Mutating an antibody Fv against a bacterial ribosome-associated protein

The target, a ribosome-associated protein from bacteria: MPPRSPIPQPVIVRAVPIELCQFLKFGGLTGTGGEAKQVISQGLVTLNGTVETQKRKKLLAGDQVTYDGKTLVVALA

The starting antibody Fv: VH: QVQLVQSGAEVKKPGASVKVSCKASGYTFTDNDLNWMRQAPGQGLEWMGWIDPSNGEKTYADKFQGRVTFTLDTSISTAYMELSRLRSDDTAVYYCAREEDEETWSDIIDIWGQGTLVTVSS VL: DVVMTQSPLSLPVTLGQPASISCRSSQSLILIEDLTFLHWYLQKPGQSPQLLIYEVSNRYSGVPDRFSGSGSGTDFTLKISRVEAEDVGVYYCMQNLQTPYTFGQGTKLEIK

Folding the sequences together gives this model.
């Protein structure tokens, strides 16, 4: 069934760039940095619709990260 | 106990290369990123870059881009830093250091090697 | 690059007296909410640096409670409530929010 809201949820950061693994951890998609690094390396994370395996990939405002059916967007304060 | 043990002091001539080793023990080598720093005599600390031992992902500080190479031998839990085309102002103590990423939010650098003095002189 | 500026650069202190070291960053070190990427290291004579305080105010394991850190997005302070002989060395603030990671110039603490 289609999701109720496909709109990415903003995560407000005060600085960019932010690393992909930091963003997963701080956005609540993973519980630890180690978990974030593991799921990224396994190809389970997409950045702007494309699988990303570089755990320390630099993200900018507007970048969208999807893991486990949830999509977050980097929102610069 | 977590430990990083570096290779011994080196004396080099200008134009040569140096390769410093950093052997890890007391933890799983591939779990944590490693950073390289240097400290010229009487000076402060300068960051050179990091490497991820699990996959070889790395970043070099722009100042060292083109002269520095980070490599790994995971079979012996060892990282290497090679600096080429040495100059007298490359004389420094070189450090490897581990990032901690389970207990802190900021992935702090918590454990340092003992340092390796590299002297570049004519 | 984020510039880290310490003061004073030389800090002679009488044994048993308090000490205070200031660190200022050229831009905010806050990433998200209150998480701030500012840390303090001590390099004792002849030794490698050792972590004292991480994320502004958290003492690293084994660090005595006479050490405390405080500050906000660009202005930070390390305090020692009563200086002991083992506290001699060079203190560095450090940021790892953005590459290149950068250190302050160092504050040399000496017993006078």
């Amino acid at each position: 069934m289609p999701p109720r809201s496909p709109i990415p949820q903003p995560v407000i950061v005060r600085a960019v760039p932010i690393e992909l693994c930091q963003f997963l951890k701080f956005g609540g998609l993973t519980g630890t940095g180690g978990e974030a690094k593991q799921v990224i390396s396994q190809g389970l994370v997409t950045l702007n619709g494309t699988v990303e395996t570089q755990k320390r990939k630099k993200l900018l405002a507007g970048d969208q990260v999807t893991y486990d059916g949830k999509t977050l967007v980097v929102a610069l304060a | 106990q977590v430990q990083l043990v570096q290779s011994g002091a080196e004396v080099k001539k200008p134009g040569a290369s140096v390769k410093v080793s950093c052997k890890a023990s007391g933890y799983t080598f591939t779990d944590n990123d490693l950073n390289w720093m240097r400290q010229a005599p009487g000076q402060g600390l300068e960051w050179m870059g990091w490497i991820d031992p699990s996959n070889g992902e790395k970043t070099y500080a722009d100042k060292f881009q083109g002269r520095v190479t980070f490599t790994l031998d995971t079979s012996i839990s060892t990282a290497y830093m090679e600096l080429s085309r040495l100059r007298s102002d490359d004389t420094a103590v070189y450090y490897c250091a581990r990032e901690e990423d389970e207990e802190t939010w900021s992935d702090i650098i918590d454990i340092w090697g003992q340092g390796t003095l590299v002297t570049v002189s004519s | 690059d984020v510039v880290m500026t310490q003061s004073p650069l030389s800090l002679p202190v009488t044994l048993g007296q308090p000490a205070s070291i200031s660190c200022r960053s050229s831009q905010s070190l806050i990433l998200i909410e209150d998480l701030t990427f500012l840390h303090w290291y001590l390099q004792k004579p002849g030794q490698s640096p050792q972590l004292l305080i991480y994320e502004v105010s958290n003492r690293y394991s084994g660090v005595p409670d006479r050490f405390s850190g405080s500050g906000s997005g660009t202005d930070f302070t390390l305090k020692i409530s009563r200086v002991e002989a083992e506290d001699v060395g060079v203190y560095y603030c450090m940021q790892n929010l953005q590459t290149p990671y950068t250190f302050g110039q160092g504050t040399k603490l000496e017993i006078k």

The site has a basic side and a hydrophobic side. In the starting design, heavy D33, D52 and E99 form salt bridges with a target loop carrying K55 and R56, and heavy D101 pairs with target K37. Light CDR-L1 covers the hydrophobic side, around target I18 and F26.

Antibody residues are marked heavy or light, and numbering is sequential along each chain, not by an antibody scheme. All structures and outcomes here come from computed models assessed at the interface, and none is measured. Each round mutates the current lead, which at first is the starting design.

Round 1. Is the light L31Y variant expected to keep, gain or lose binding to the target? Prediction: likely to lose a great deal. In CDR-L1, light L31 rests against target I18 and F26 while its backbone hydrogen-bonds to that of target R14. With tyrosine, the complex cannot be modelled reliably, so there are no new contacts to compare. The larger, polar-tipped ring may fit this hydrophobic spot poorly. Leucine stays.

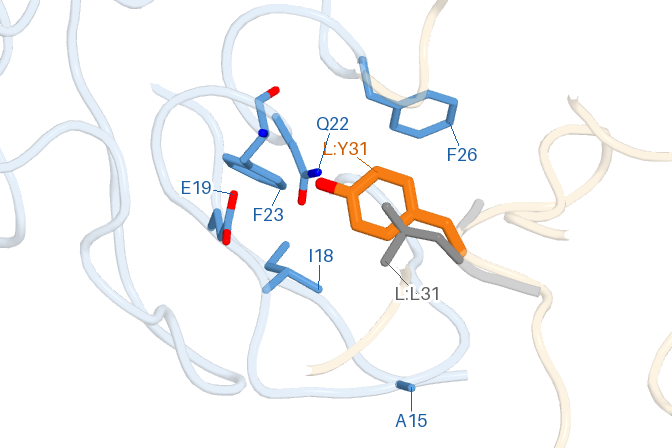
Light L31Y near target A15, I18, E19, Q22, F23 and F26, with the old side chain gray, the new one orange and the target's residues blue. These views use one predicted model apiece and draw its polar contacts as dashes; a bond that most other predictions lack is treated as absent in the text.

Round 2. Is light T99D better, worse or the same as the current lead for binding the target? Prediction: better. This CDR-L3 threonine only grazes target K58, whereas aspartate forms a salt bridge with it. Giving the lysine a negatively charged partner probably accounts for the gain. The variant becomes the current lead.

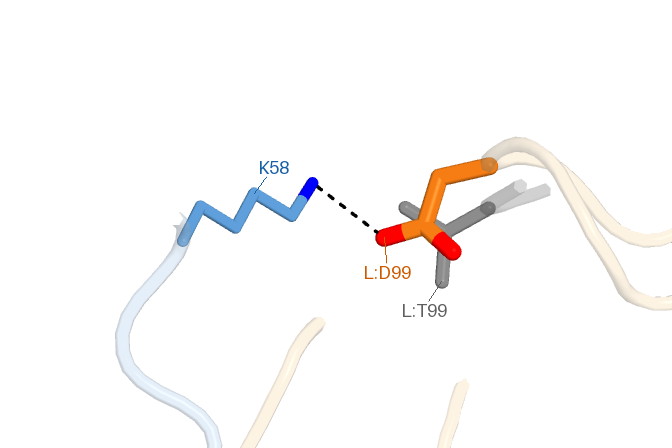
Light T99D beside target K58.

Round 3. With light L31F, is binding tightened or loosened? Prediction: loosened, by the look of it. Phenylalanine preserves the backbone bond to target R14 and the packing with I18 and F26, and also reaches V13. These contacts do not explain the loss, though a rigid ring may sit less comfortably here than a branched leucine. The mutation is dropped.

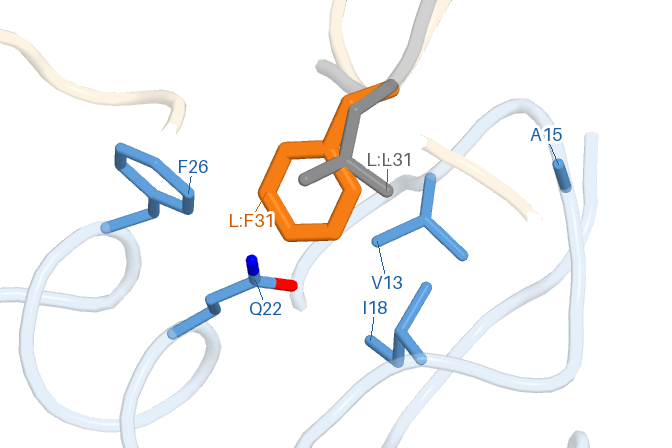
Light L31F among target V13, A15, I18, Q22 and F26.

Round 4. Should light L35Y keep, gain or lose binding? Prediction: likely to keep it. Both leucine and tyrosine at this CDR-L1 position lie against target F26. Bringing one aromatic ring up to another seems to add nothing to the existing hydrophobic contact, and the current lead stands.

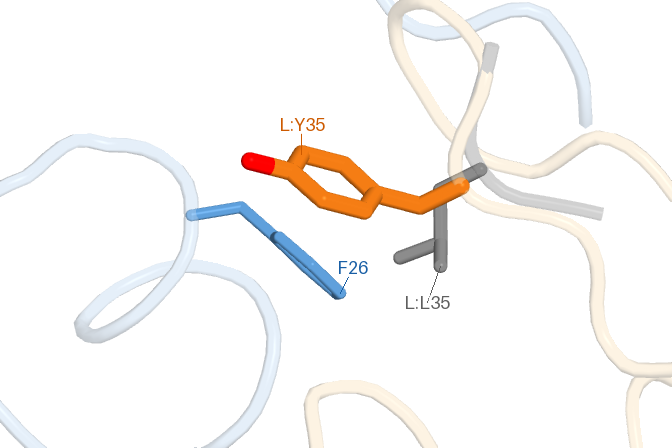
Light L35Y beside target F26.

Round 5. Is heavy W50Q better, worse or the same as the current lead? Prediction: worse. In CDR-H2, the tryptophan lies against target R56, and its broad, electron-rich ring is a natural partner for arginine's flat, positive group. Glutamine still touches R56 and adds a hydrogen bond to it, but heavy E57 loses its hydrogen bonds to the backbone of target K55 and R56. The new bond apparently cannot make up for the ring and the disturbance nearby. Tryptophan stays.

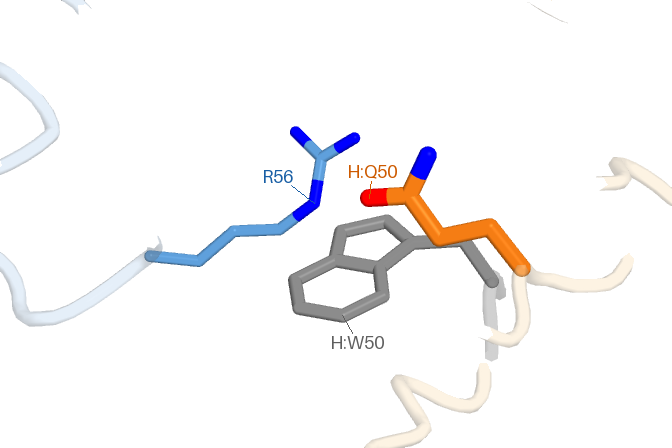
Heavy W50Q beside target R56.

Round 6. Does light D99G tighten or loosen binding? Prediction: loosened, it appears. The CDR-L3 aspartate pairs with target K58, while glycine has no side chain to offer and makes no lasting contact. This supports the idea that the salt bridge lies behind the gain in round 2. Aspartate is retained.

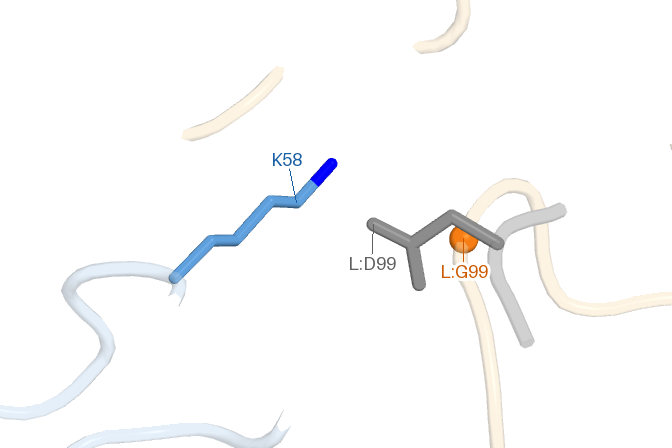
Light D99G beside target K58.

Round 7. Is light L35T expected to keep, gain or lose binding? Prediction: likely to keep it. Threonine, although smaller and more polar than leucine, still meets target F26. With leucine, tyrosine and threonine faring alike, this position seems far less particular than light 31 in the same loop. The current lead is unchanged.

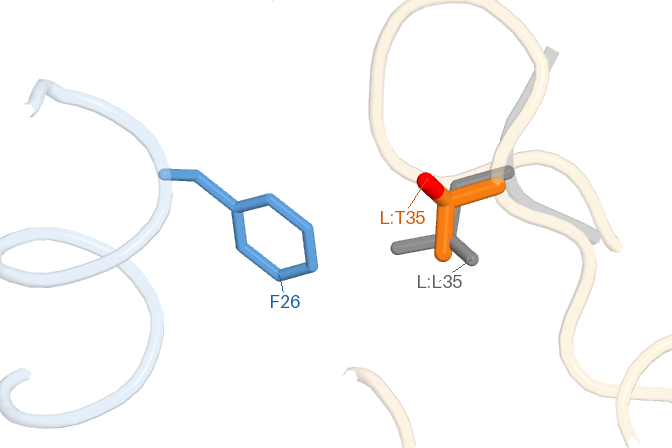
Light L35T beside target F26.

Round 8. Does heavy W50N bind better than the current lead, worse or the same? Prediction: worse. Where tryptophan lies against target R56, the short asparagine hardly reaches it. Both amide replacements fall short, which suggests that this CDR-H2 position benefits from a large surface against the arginine. The mutation is set aside.

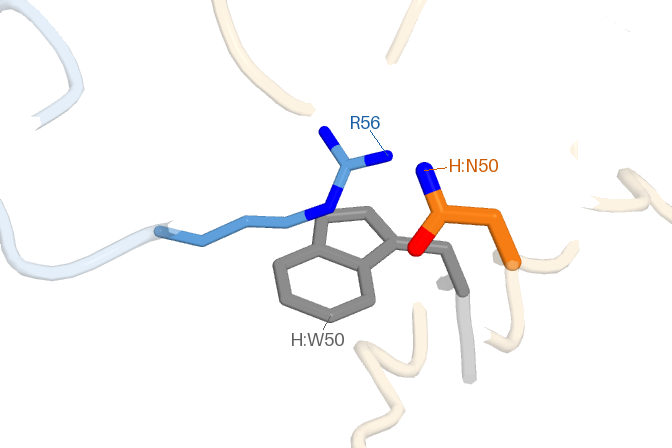
Heavy W50N beside target R56.

Round 9. With heavy D107N, is binding tightened or loosened? Prediction: tightened, by the look of it. This CDR-H3 aspartate pairs with target K25 in the starting model, but in the current lead it sits close to the negatively charged target E19. Asparagine has nearly the same shape without the charge, and it hydrogen-bonds to E19. Light L31 also gains contact with target A15. Replacing repulsion with a hydrogen bond is the likely benefit, and the mutation joins light T99D in the current lead.

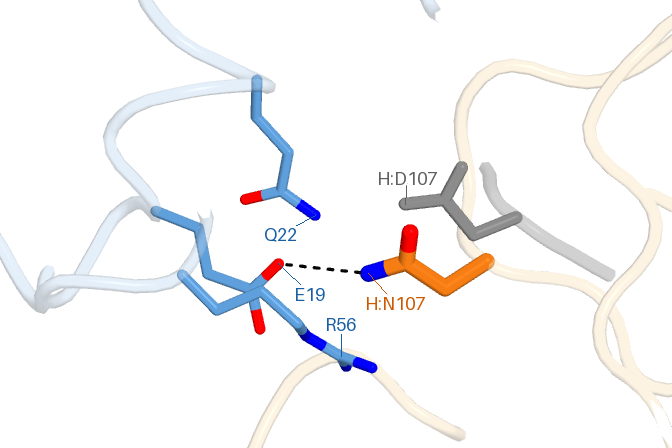
Heavy D107N with target E19, Q22 and R56.

Round 10. On this lead, should light L31F keep, gain or lose binding? Prediction: likely to lose it heavily. Leucine now nestles against target A15 and I18. Phenylalanine keeps I18 and the backbone bond to R14, but trades A15 for F26. Elsewhere, heavy D101 gains a salt bridge with target K37 and light I32 meets target V13, yet the variant still fares poorly. Losing A15 may matter, but an awkward aromatic fit would better cover all the results at this position. Leucine stays.

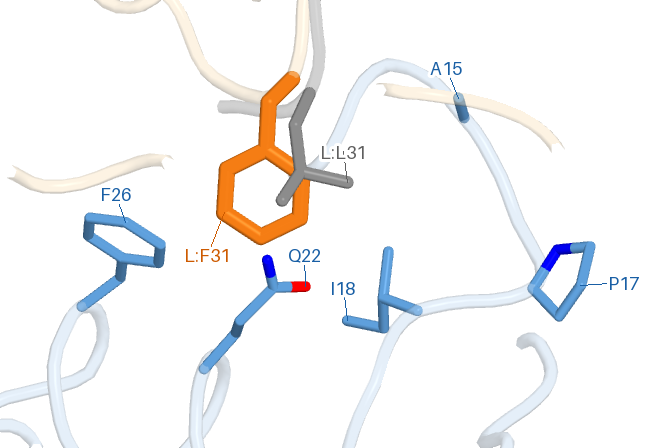
Light L31F among target A15, P17, I18, Q22 and F26.

Round 11. Is heavy D31T better, worse or the same for binding? Prediction: about the same. The CDR-H1 aspartate hydrogen-bonds to target K37 through its backbone, while threonine has no consistent contact. That bond appears to contribute little, and the mutation is not carried forward.

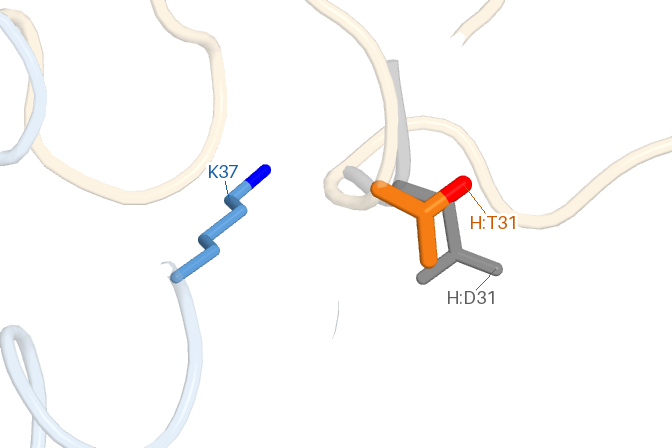
Heavy D31T near target K37.

Round 12. Does heavy N32T tighten or loosen binding? Prediction: seemingly neither. Also in CDR-H1, the asparagine just brushes target K37, and threonine has no regular partner on the target. There is probably little to lose at this edge of the interface. The current lead stands.

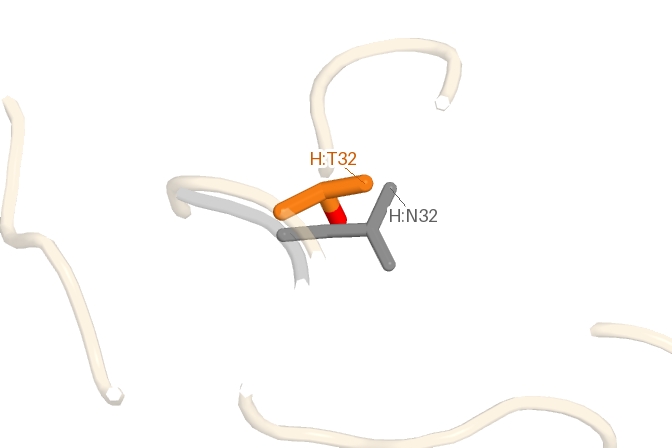
Heavy N32T, with no target residue close enough to be drawn.

Round 13. Is light E33S expected to keep, gain or lose binding? Prediction: likely to keep it. This CDR-L1 glutamate is only in marginal contact with target R14, and serine does not reliably reach the target. The opposite charges form no salt bridge in the model, which may be why removing one matters so little. Glutamate stays.

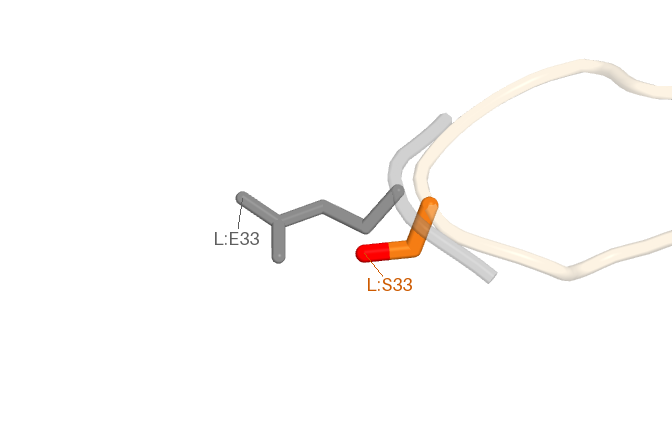
Light E33S, with no target residue near enough to show.

Round 14. Is heavy S54Q better, worse or the same as the current lead? Prediction: much the same. In CDR-H2, serine skims target K37, and the longer glutamine skims target S41 instead. Heavy E57 loses its hydrogen bond to the backbone of target K55 at no evident cost. One glancing contact seems as good as the other, and serine is retained.

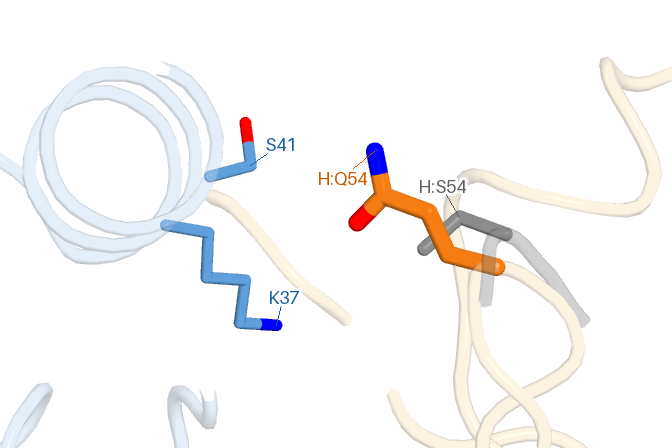
Heavy S54Q with target K37 and S41.

Round 15. With heavy W105L, is binding tightened or loosened? Prediction: tightened, it appears. The CDR-H3 tryptophan leans on target K25 and F26. Leucine gives up F26 but settles among the target's helical residues C21, Q22, K25 and G33, and its backbone hydrogen-bonds to Q22. The smaller, branched side chain plausibly enters a recess that the bulky ring cannot. The mutation is carried into the current lead.

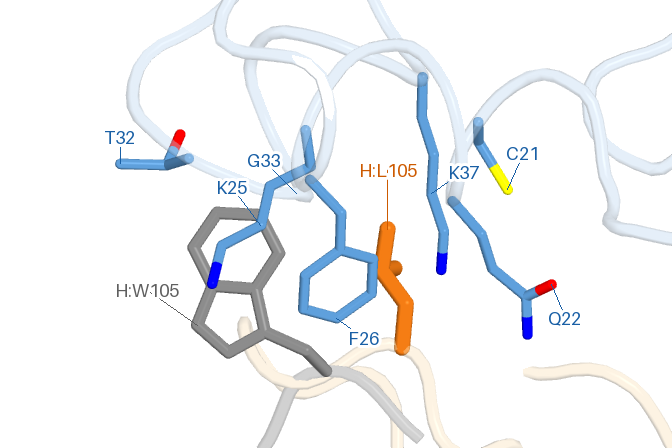
Heavy W105L among target C21, Q22, K25, F26, T32, G33 and K37.

Round 16. Should heavy D101W keep, gain or lose binding? Prediction: likely to lose binding. The CDR-H3 aspartate's salt bridge with target K37 gives way to tryptophan packing against target G33 and K37. Meanwhile, heavy L105 loses contact with target C21, Q22 and G33. The ring seems both to forfeit a charge pair and to crowd the leucine out, though these costs cannot be separated. Aspartate stays.

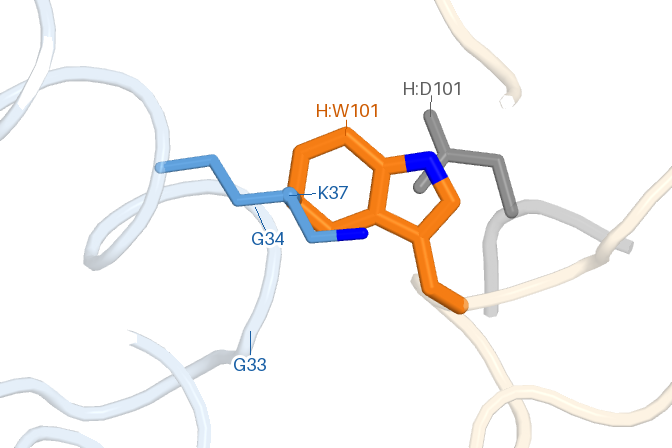
Heavy D101W with target G33, G34 and K37.

Round 17. On this lead, is heavy W50Q better, worse or the same? Prediction: worse. Tryptophan again lies against target R56, while glutamine now makes only a faint contact. Since glutamine falls short with or without a hydrogen bond to the arginine, the missing ring is the likeliest common cause. The current lead stands.

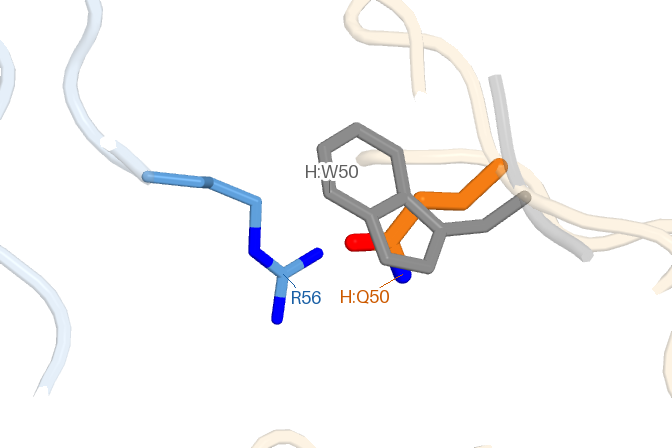
Heavy W50Q next to target R56.

The best design overall carries light T99D and heavy D107N/W105L, and is predicted to bind far better than the start, with a confidently modelled interface.

Its sequence: VH: QVQLVQSGAEVKKPGASVKVSCKASGYTFTDNDLNWMRQAPGQGLEWMGWIDPSNGEKTYADKFQGRVTFTLDTSISTAYMELSRLRSDDTAVYYCAREEDEETLSNIIDIWGQGTLVTVSS VL: DVVMTQSPLSLPVTLGQPASISCRSSQSLILIEDLTFLHWYLQKPGQSPQLLIYEVSNRYSGVPDRFSGSGSGTDFTLKISRVEAEDVGVYYCMQNLQDPYTFGQGTKLEIK

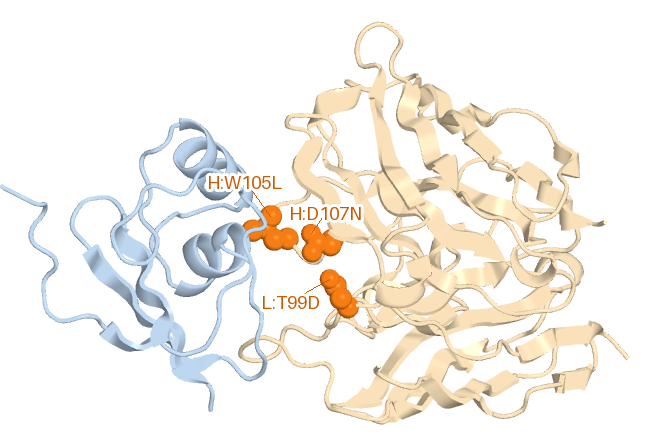
The whole final complex, with the target pale blue, the antibody pale orange and the side chains that differ from the start as orange spheres.

On the basic side of this target, the predictions favor acidic side chains close enough to form salt bridges: light D99 for target K58 and heavy D101 for target K37. Heavy D33, D52 and E99 serve the target's K55 and R56 in the same way, although no round tests them. Target R56 is also better served by the aromatic ring of heavy W50 than by an amide. Near target E19, the preference shifts from an acid to a neutral hydrogen-bonding side chain, heavy N107.

For hydrophobic contacts, the predictions favor fit over size, with leucine at light 31 against target A15 and I18, and leucine at heavy 105 among target C21, Q22, K25 and G33. Light 33 and 35 and heavy 31, 32 and 54 tolerate the mutations tried but gain nothing from them. The changes to avoid, by these predictions, are aromatic rings at light 31, a bulky ring in place of heavy D101, an amide in place of heavy W50, and removal of the charge at light 99.